The target is the biotin carboxylation domain-containing protein of an archaeon, possibly just one domain of it.

Target sequence: MTITQEEVKIRGHAIEVRINAENPWTLEPSPGRVWECIWPGGQGVRIDSHIHTGYDVPASFDSLLAKIIIWAPTRNGAIKKMIATLDEVILTGLDTLIPLHKKILNEEDFRNKEITIKYLEEHPKLITRGV

The binder is a nanobody, starting from: QVQLVESGGGVVQAGGSLRLSCAASGSDFTVIRMAWYRQAPGNVRRLVAAIVVYSGVLNYEDSVRGRFTISRDNAENTVSLQMNSLKPEDTAIYYCNVRAILISTAAEIYSWGQGTQVTVSS

A model of the two together, with the target as the first chain:
């Protein structure tokens, strides 16, 4: 069976979070040295990152450490998988936005927002790669 | 997209008050930070006041502390800046800034208003 680009759009939902080196509650930059960096894996989990154990994160306005992209057949499944993935990240030595992302993903407004299959068909970039 | 609508600027005498307002419109995002910046002629844009939505943390530039109050209306995604005891050095273009997360994809958005002029005369 051949899966077209439109059929791929119908079958999935993707969520992308940016893991910045910032305090999650003040949103102030958190430069420093990465002591531990262990990324989880799994089906539908993609992590784009340049950092590793021992990396020195400079002070900057946008100190992006990683993008985590989760794909799942349903939006609720993608949200649950993202939360589980964020729980499995081991990233120490500085503050990150991971706790903020987990809080947002657990909010009722975020979790209960329904996205129709028609929306995914109209925005194919969400299935293949986020912003 | 996040659209920002600023209002409340104008001309006021020293010692007077103004209230700036900025409404973030759209239903596809959650706001994580709202802020006011200002830019005086010949200077860089600088933070005046900010509110971090999820913690309630407030930040103020030292020169406005005690005179300006930032506040937020959760129901309408509106941030206001109450400016009291205005001084001529407060004269600047004031910009609303919003940092948000898209509900559909969790992607980050940074958005700026077009700015509103505040002029404080002696």
């Amino acid at each position: 069976m051949t899966i077209t680009q439109e059929e791929v759009k119908i079958r999935g939902h993707a969520i992308e979070v940016r893991i910045n080196a910032e305090n999650p509650w003040t949103l102030e930059p958190s430069p420093g040295r990465v002591w531990e960096c262990i990324w989880p894996g799994g089906q539908g989990v993609r992590i784009d990152s340049h950092i590793h154990t021992g990396y020195d994160v400079p002070a900057s306005f946008d100190s992006l450490l990683a993008k985590i992209i989760i794909w799942a057949p349903t939006r609720n499944g993608a949200i649950k998988k993202m939360i589980a993935t964020l729980d499995e990240v081991i990233l120490t030595g500085l503050d990150t936005l991971i706790p903020l992302h987990k809080k947002i993903l657990n909010e009722e407004d975020f979790r209960n927002k329904e996205i129709t299959i028609k929306y995914l068909e109209e925005h194919p970039k969400l299935i293949t790669r986020g912003v | 997209q996040v659209q920002l609508v600023e209002s409340g600027g104008g001309v006021v005498q020293a010692g007077g008050s103004l209230r700036l307002s900025c409404a973030a419109s759209g239903s596809d995002f959650t706001v994580i930070r709202m802020a006011w910046y200002r830019q005086a002629p010949g200077n860089v844009r600088r933070l005046v006041a900010a509110i971090v939505v999820y913690s309630g943390v407030l930040n103020y530039e030292d020169s406005v502390r005690g005179r300006f109050t930032i506040s937020r209306d959760n129901a309408e995604n509106t941030v206001s800046l109450q400016m009291n005891s205005l001084k001529p050095e407060d004269t600047a273009i004031y910009y609303c800034n919003v940092r948000a997360i898209l509900i559909s994809t969790a992607a980050e958005i940074y958005s700026w208003g077009q700015g509103t002029q505040v002029t404080v005369s002696s």

The target's site spans a strand (H13 to N20), a loop (E22 to E28), helical R75, and helices and loops from L97 to L126. The nanobody meets it mainly through its CDR2 and CDR3 loops. Numbering is sequential along each chain, not by an antibody scheme. Nothing here is measured experimentally: structures and binding effects alike are computational predictions.

## Trial 1: A106->K

What does a lysine in CDR3, A106->K, do? Computed binding goes down sharply. The alanine only grazes the target's I15, E16, V17 and F110, and the variant cannot be placed reliably. A long, charged side chain probably fits poorly among these mostly nonpolar neighbours.

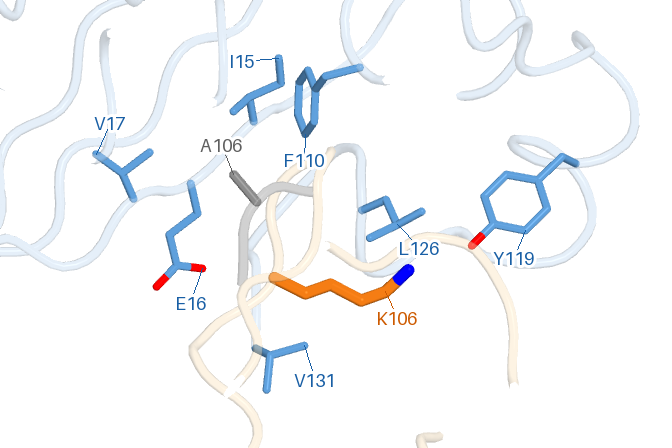
A106->K overlaid on the earlier pose near target I15, E16, V17 and F110, with the old side chain gray, the new orange and target residues blue. Throughout, dashed lines are the polar contacts of just the one model drawn; a bond that most other predictions lack is treated as absent in the text.

## Trial 2: S104->Y

How does S104->Y fare in the same loop? It is predicted to strengthen binding and becomes the running best. Tyrosine keeps serine's contacts with the target's I115 and Y119 and also reaches R75. The broad ring likely covers more surface, outweighing the packing lost between binder E108 and target R18.

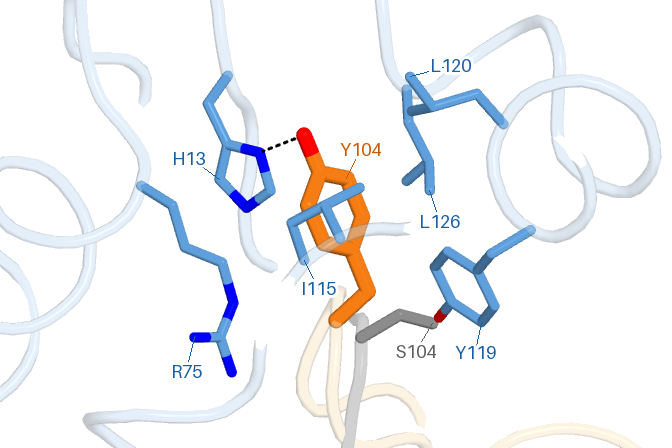
S104->Y beside target R75, I115 and Y119.

## Trial 3: Y54->W and I101->A

What about Y54->W in CDR2 with I101->A in CDR3? The pair is expected to reduce affinity greatly. Tryptophan keeps the target's L100 and K103 but trades I104 and E107 for P24, W25 and P99, while alanine nearly loses isoleucine's contact with target I104. The binder shifts, breaking its E108 salt bridge to target R18. Either substitution could be responsible.

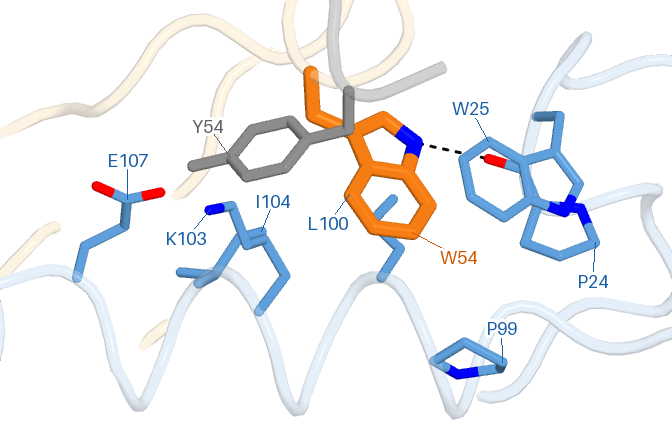
Y54->W among target P24, W25, L100, K103 and E107.

## Trial 4: I101->T and A107->Y

How does CDR3 take I101->T and A107->Y? Computed binding drops steeply. Before, I101 rests against target I104 and A107 skims target E16; afterwards, no dependable pose emerges. A weaker hydrophobic contact and crowding by the new ring are both plausible causes.

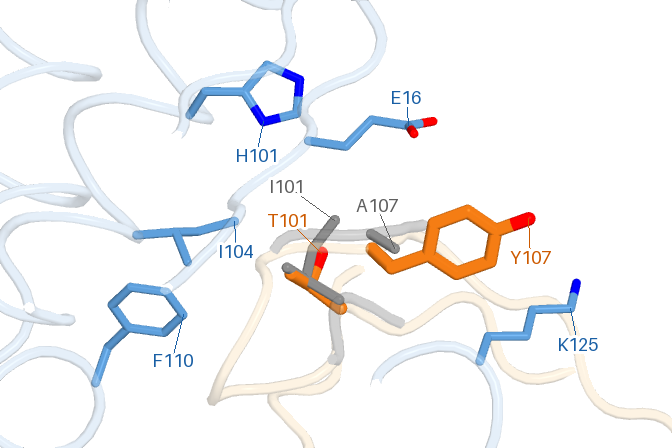
I101->T and A107->Y with target E16, H101, I104 and F110.

## Trial 5: V57->Y and I103->V

What follows from V57->Y in CDR2 and I103->V in CDR3? They are predicted to boost binding, and both carry forward. Where V57 hardly reaches target W25, tyrosine lies against T26 and hydrogen-bonds to E28. V103 retains isoleucine's packing with target F110 and K113 and its backbone hydrogen bond to R75. The new contacts are at 57, though the pairing leaves the credit unsettled.

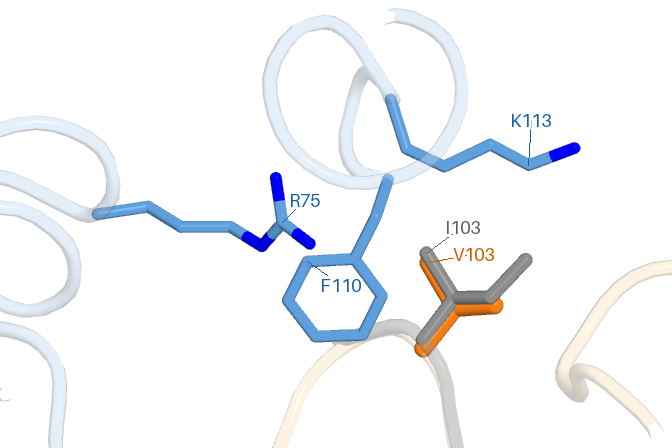
I103->V beside target R75, F110 and K113.

## Trial 6: V52->L and Y104->I

Does it matter if CDR2 takes V52->L and CDR3 takes Y104->I? Together they are predicted to weaken binding severely. Leucine meets target T26 and L27, as valine does. Isoleucine keeps target I115 and Y119 and adds L126, but loses R75 and a backbone hydrogen bond to H13. Those losses may be costly, as may the extra bulk at 52.

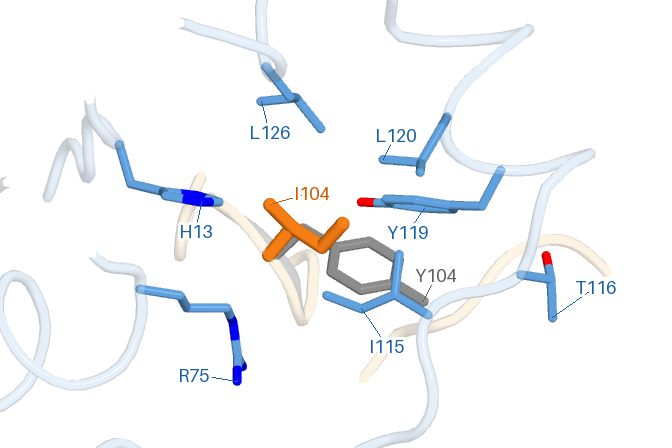
Y104->I among target H13, R75, I115, Y119 and L126.

## Trial 7: R99->Y

What happens with R99->Y alone in CDR3? Computed binding goes far down. The arginine forms a salt bridge with target E22 and leans on L27, whereas the variant has no trustworthy pose. Neutral tyrosine cannot replace that charge pair, suggesting the salt bridge helps anchor the binder.

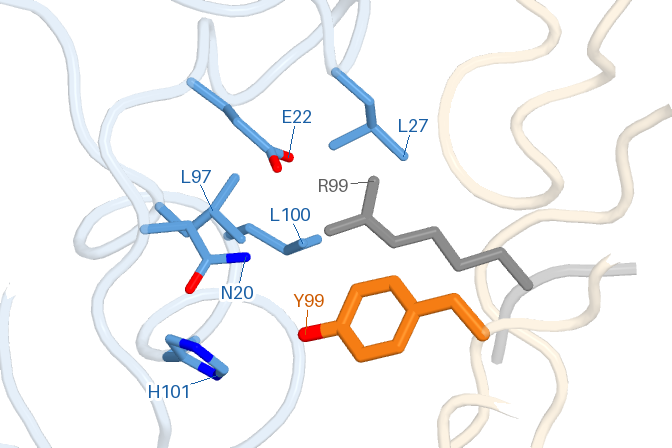
R99->Y near target N20, E22 and L27.

## Trial 8: Y54->P and V103->I

Where do Y54->P and the reversal V103->I lead? They are expected to diminish binding greatly, and the binder's placement becomes uncertain. Y54 lies across target L100, K103, I104 and E107, hydrogen-bonding to the last, and proline lacks both its reach and its hydroxyl. Since earlier designs accommodate I103, proline is the likelier culprit.

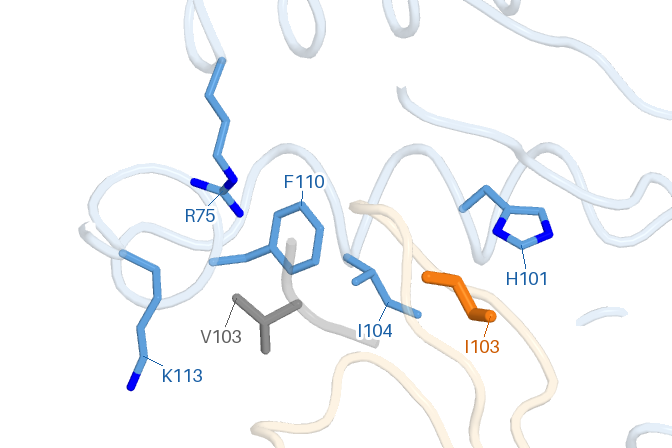
V103->I overlaid on the earlier pose near target R75, F110 and K113.

## Trial 9: S27->T and Y104->F

What do two conservative substitutions, S27->T in CDR1 and Y104->F, bring? Predicted binding weakens. The pose moves, and position 27 loses its backbone hydrogen bond to target K113. Phenylalanine preserves tyrosine's contacts and adds K113. The cost could lie in the lost CDR1 bond or the missing tyrosine hydroxyl.

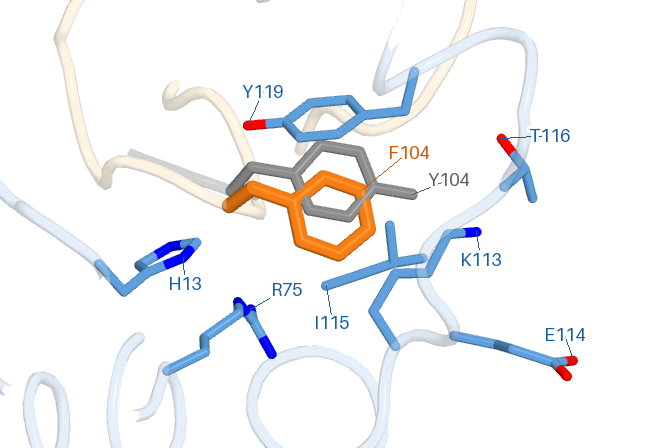
Y104->F with target H13, R75, K113, I115 and Y119.

## Trial 10: Y57->V and Y104->S

What if Y57->V and Y104->S restore two starting residues? Computed binding goes down. Valine gives up target T26 and E28, while serine holds the backbone bond to H13 but no longer packs against R75, I115 or Y119. The smaller side chains apparently leave useful surface uncovered.

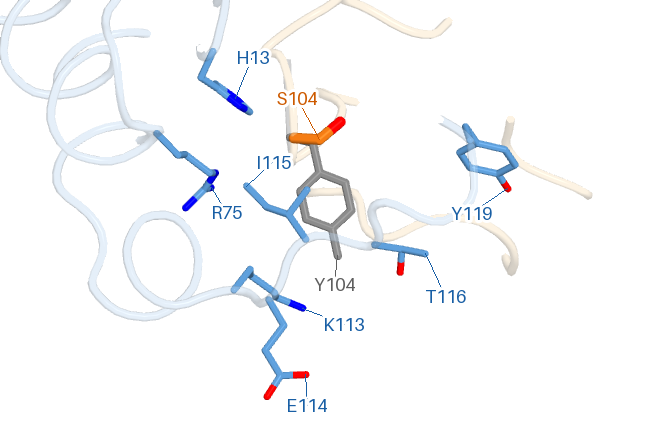
Y104->S beside target H13, R75, I115 and Y119.

## Trial 11: V31->P and V52->A

How do V31->P in CDR1 and V52->A in CDR2 play out? They are expected to enhance affinity and join the running best. Neither residue at 31 holds a lasting target contact, and alanine still meets target T26 and L27. Binder Y54 gains target W25, while binder I32 loses L27. Proline may stiffen its loop, or alanine may let CDR2 settle closer; the contacts do not decide.

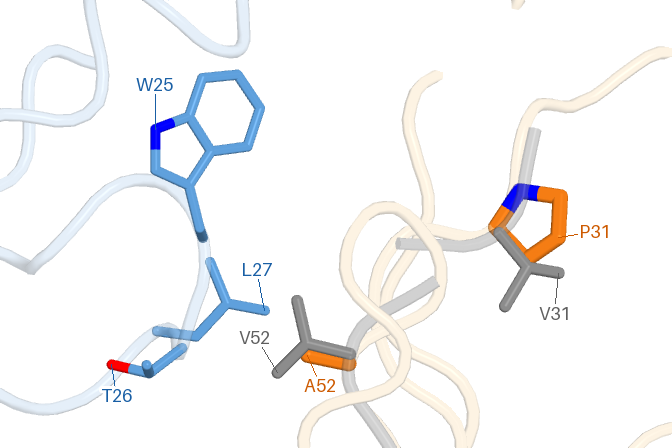
V31->P and V52->A with target W25, T26 and L27.

## Trial 12: D28->S and L102->K

What comes of changing charge with D28->S in CDR1 and L102->K in CDR3? The combination is predicted to diminish binding. Serine loses aspartate's faint contacts with target K113, E114 and Y119, and lysine, like leucine, only brushes F110. Binder Y54 also loses target W25. A more positive binder may be less welcome near K113.

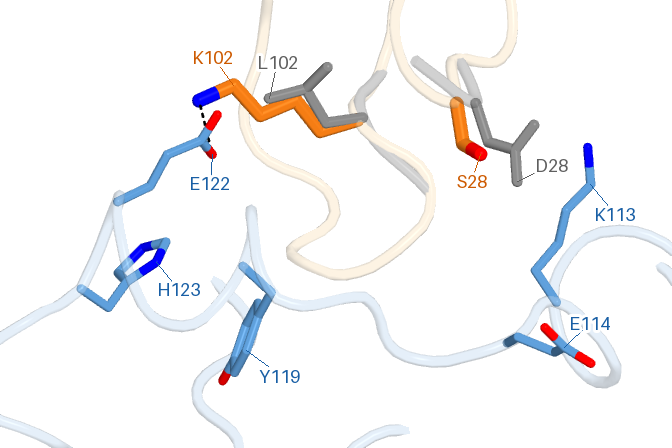
D28->S and L102->K near target K113, E114 and Y119.

## Trial 13: Y54->S and I101->T

How do the small polar substitutions Y54->S and I101->T fare? Computed binding falls a long way, with no convincing pose. Both original residues press against target I104, and Y54 also covers its neighbours, so the pair probably strips away important hydrophobic packing.

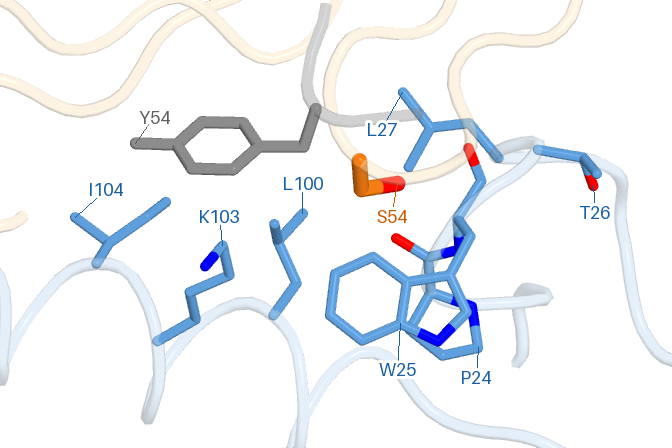
Y54->S overlaid on the earlier pose near target W25, L100, K103 and I104.

## Trial 14: L102->K and A107->V

What is the effect of L102->K with A107->V, both in CDR3? They are expected to reduce affinity. Position 102 still skims target F110, now also H123, and 107 remains at the fringe of target E16. These contacts do not explain the decline.

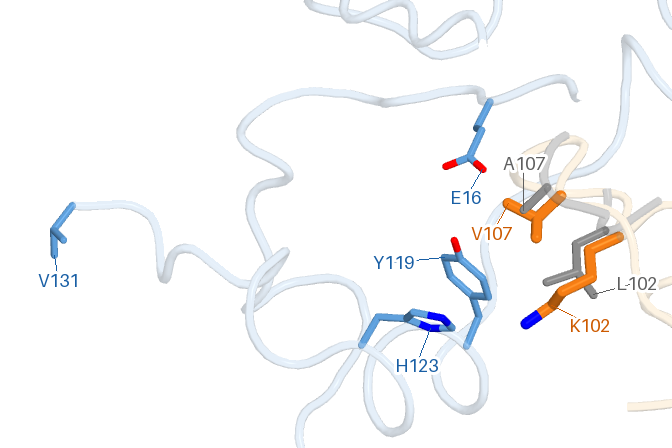
L102->K and A107->V with target E16, Y119 and H123.

## Trial 15: T105->Y

What does a ring in CDR3, T105->Y, change? Predicted binding stays about level, so the running best keeps threonine. Both residues touch target L126 and form a backbone-to-backbone hydrogen bond with E16, which may explain the tolerance. A new contact between binder I101 and target F110 brings no clear benefit.

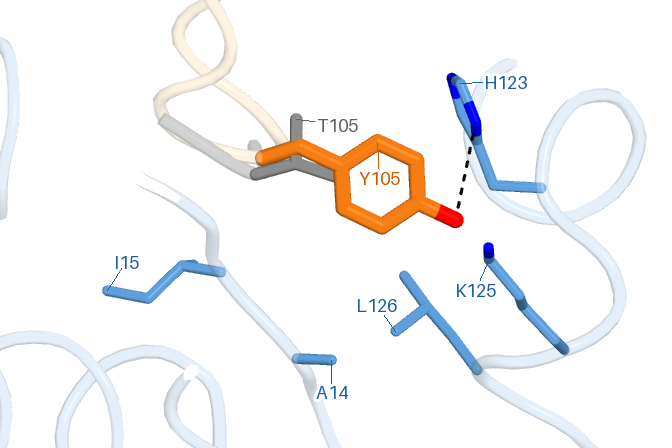
T105->Y beside target I15, H123 and L126.

## What this target wants

The best design overall carries V31->P, V52->A, V57->Y, I103->V and S104->Y. Its computed binding is far stronger than the start's, and its interface is modelled with confidence.

Final sequence: QVQLVESGGGVVQAGGSLRLSCAASGSDFTPIRMAWYRQAPGNVRRLVAAIAVYSGYLNYEDSVRGRFTISRDNAENTVSLQMNSLKPEDTAIYYCNVRAILVYTAAEIYSWGQGTQVTVSS

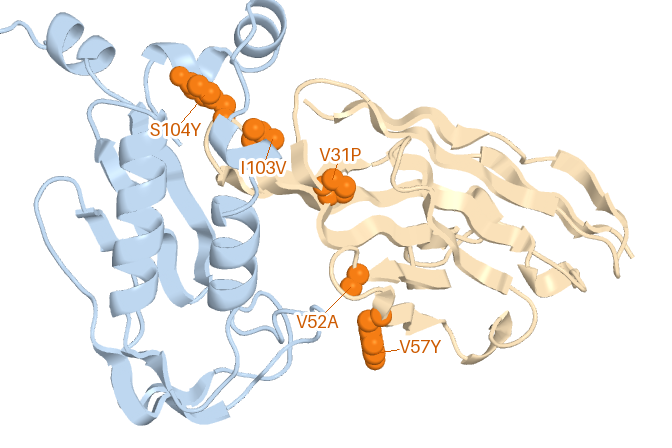
The final complex, with the target pale blue, the binder pale orange and side chains that differ from the start as orange spheres.

The predictions favor tyrosines at three binder positions. Y54 spans the target's W25 and L100 to E107 patch, Y57 reaches T26 and E28, and Y104 sits among H13, R75, I115, Y119 and L126. In the final model, each combines packing with a side-chain hydrogen bond.

They also favor keeping binder R99 opposite target E22 and hydrophobic I101 against target I104. Binder S55, V103 and T105 supply further hydrogen bonds, and E108 pairs with target R18. Position 105 accepts threonine or tyrosine, while alanine at 52 and proline at 31 are supported only as a pair.

The clearest things to avoid are lysine at binder position 106 and tyrosine at 99. Replacing Y54 or I101, or putting lysine at 102, also lowers predicted binding each time, although always alongside another substitution.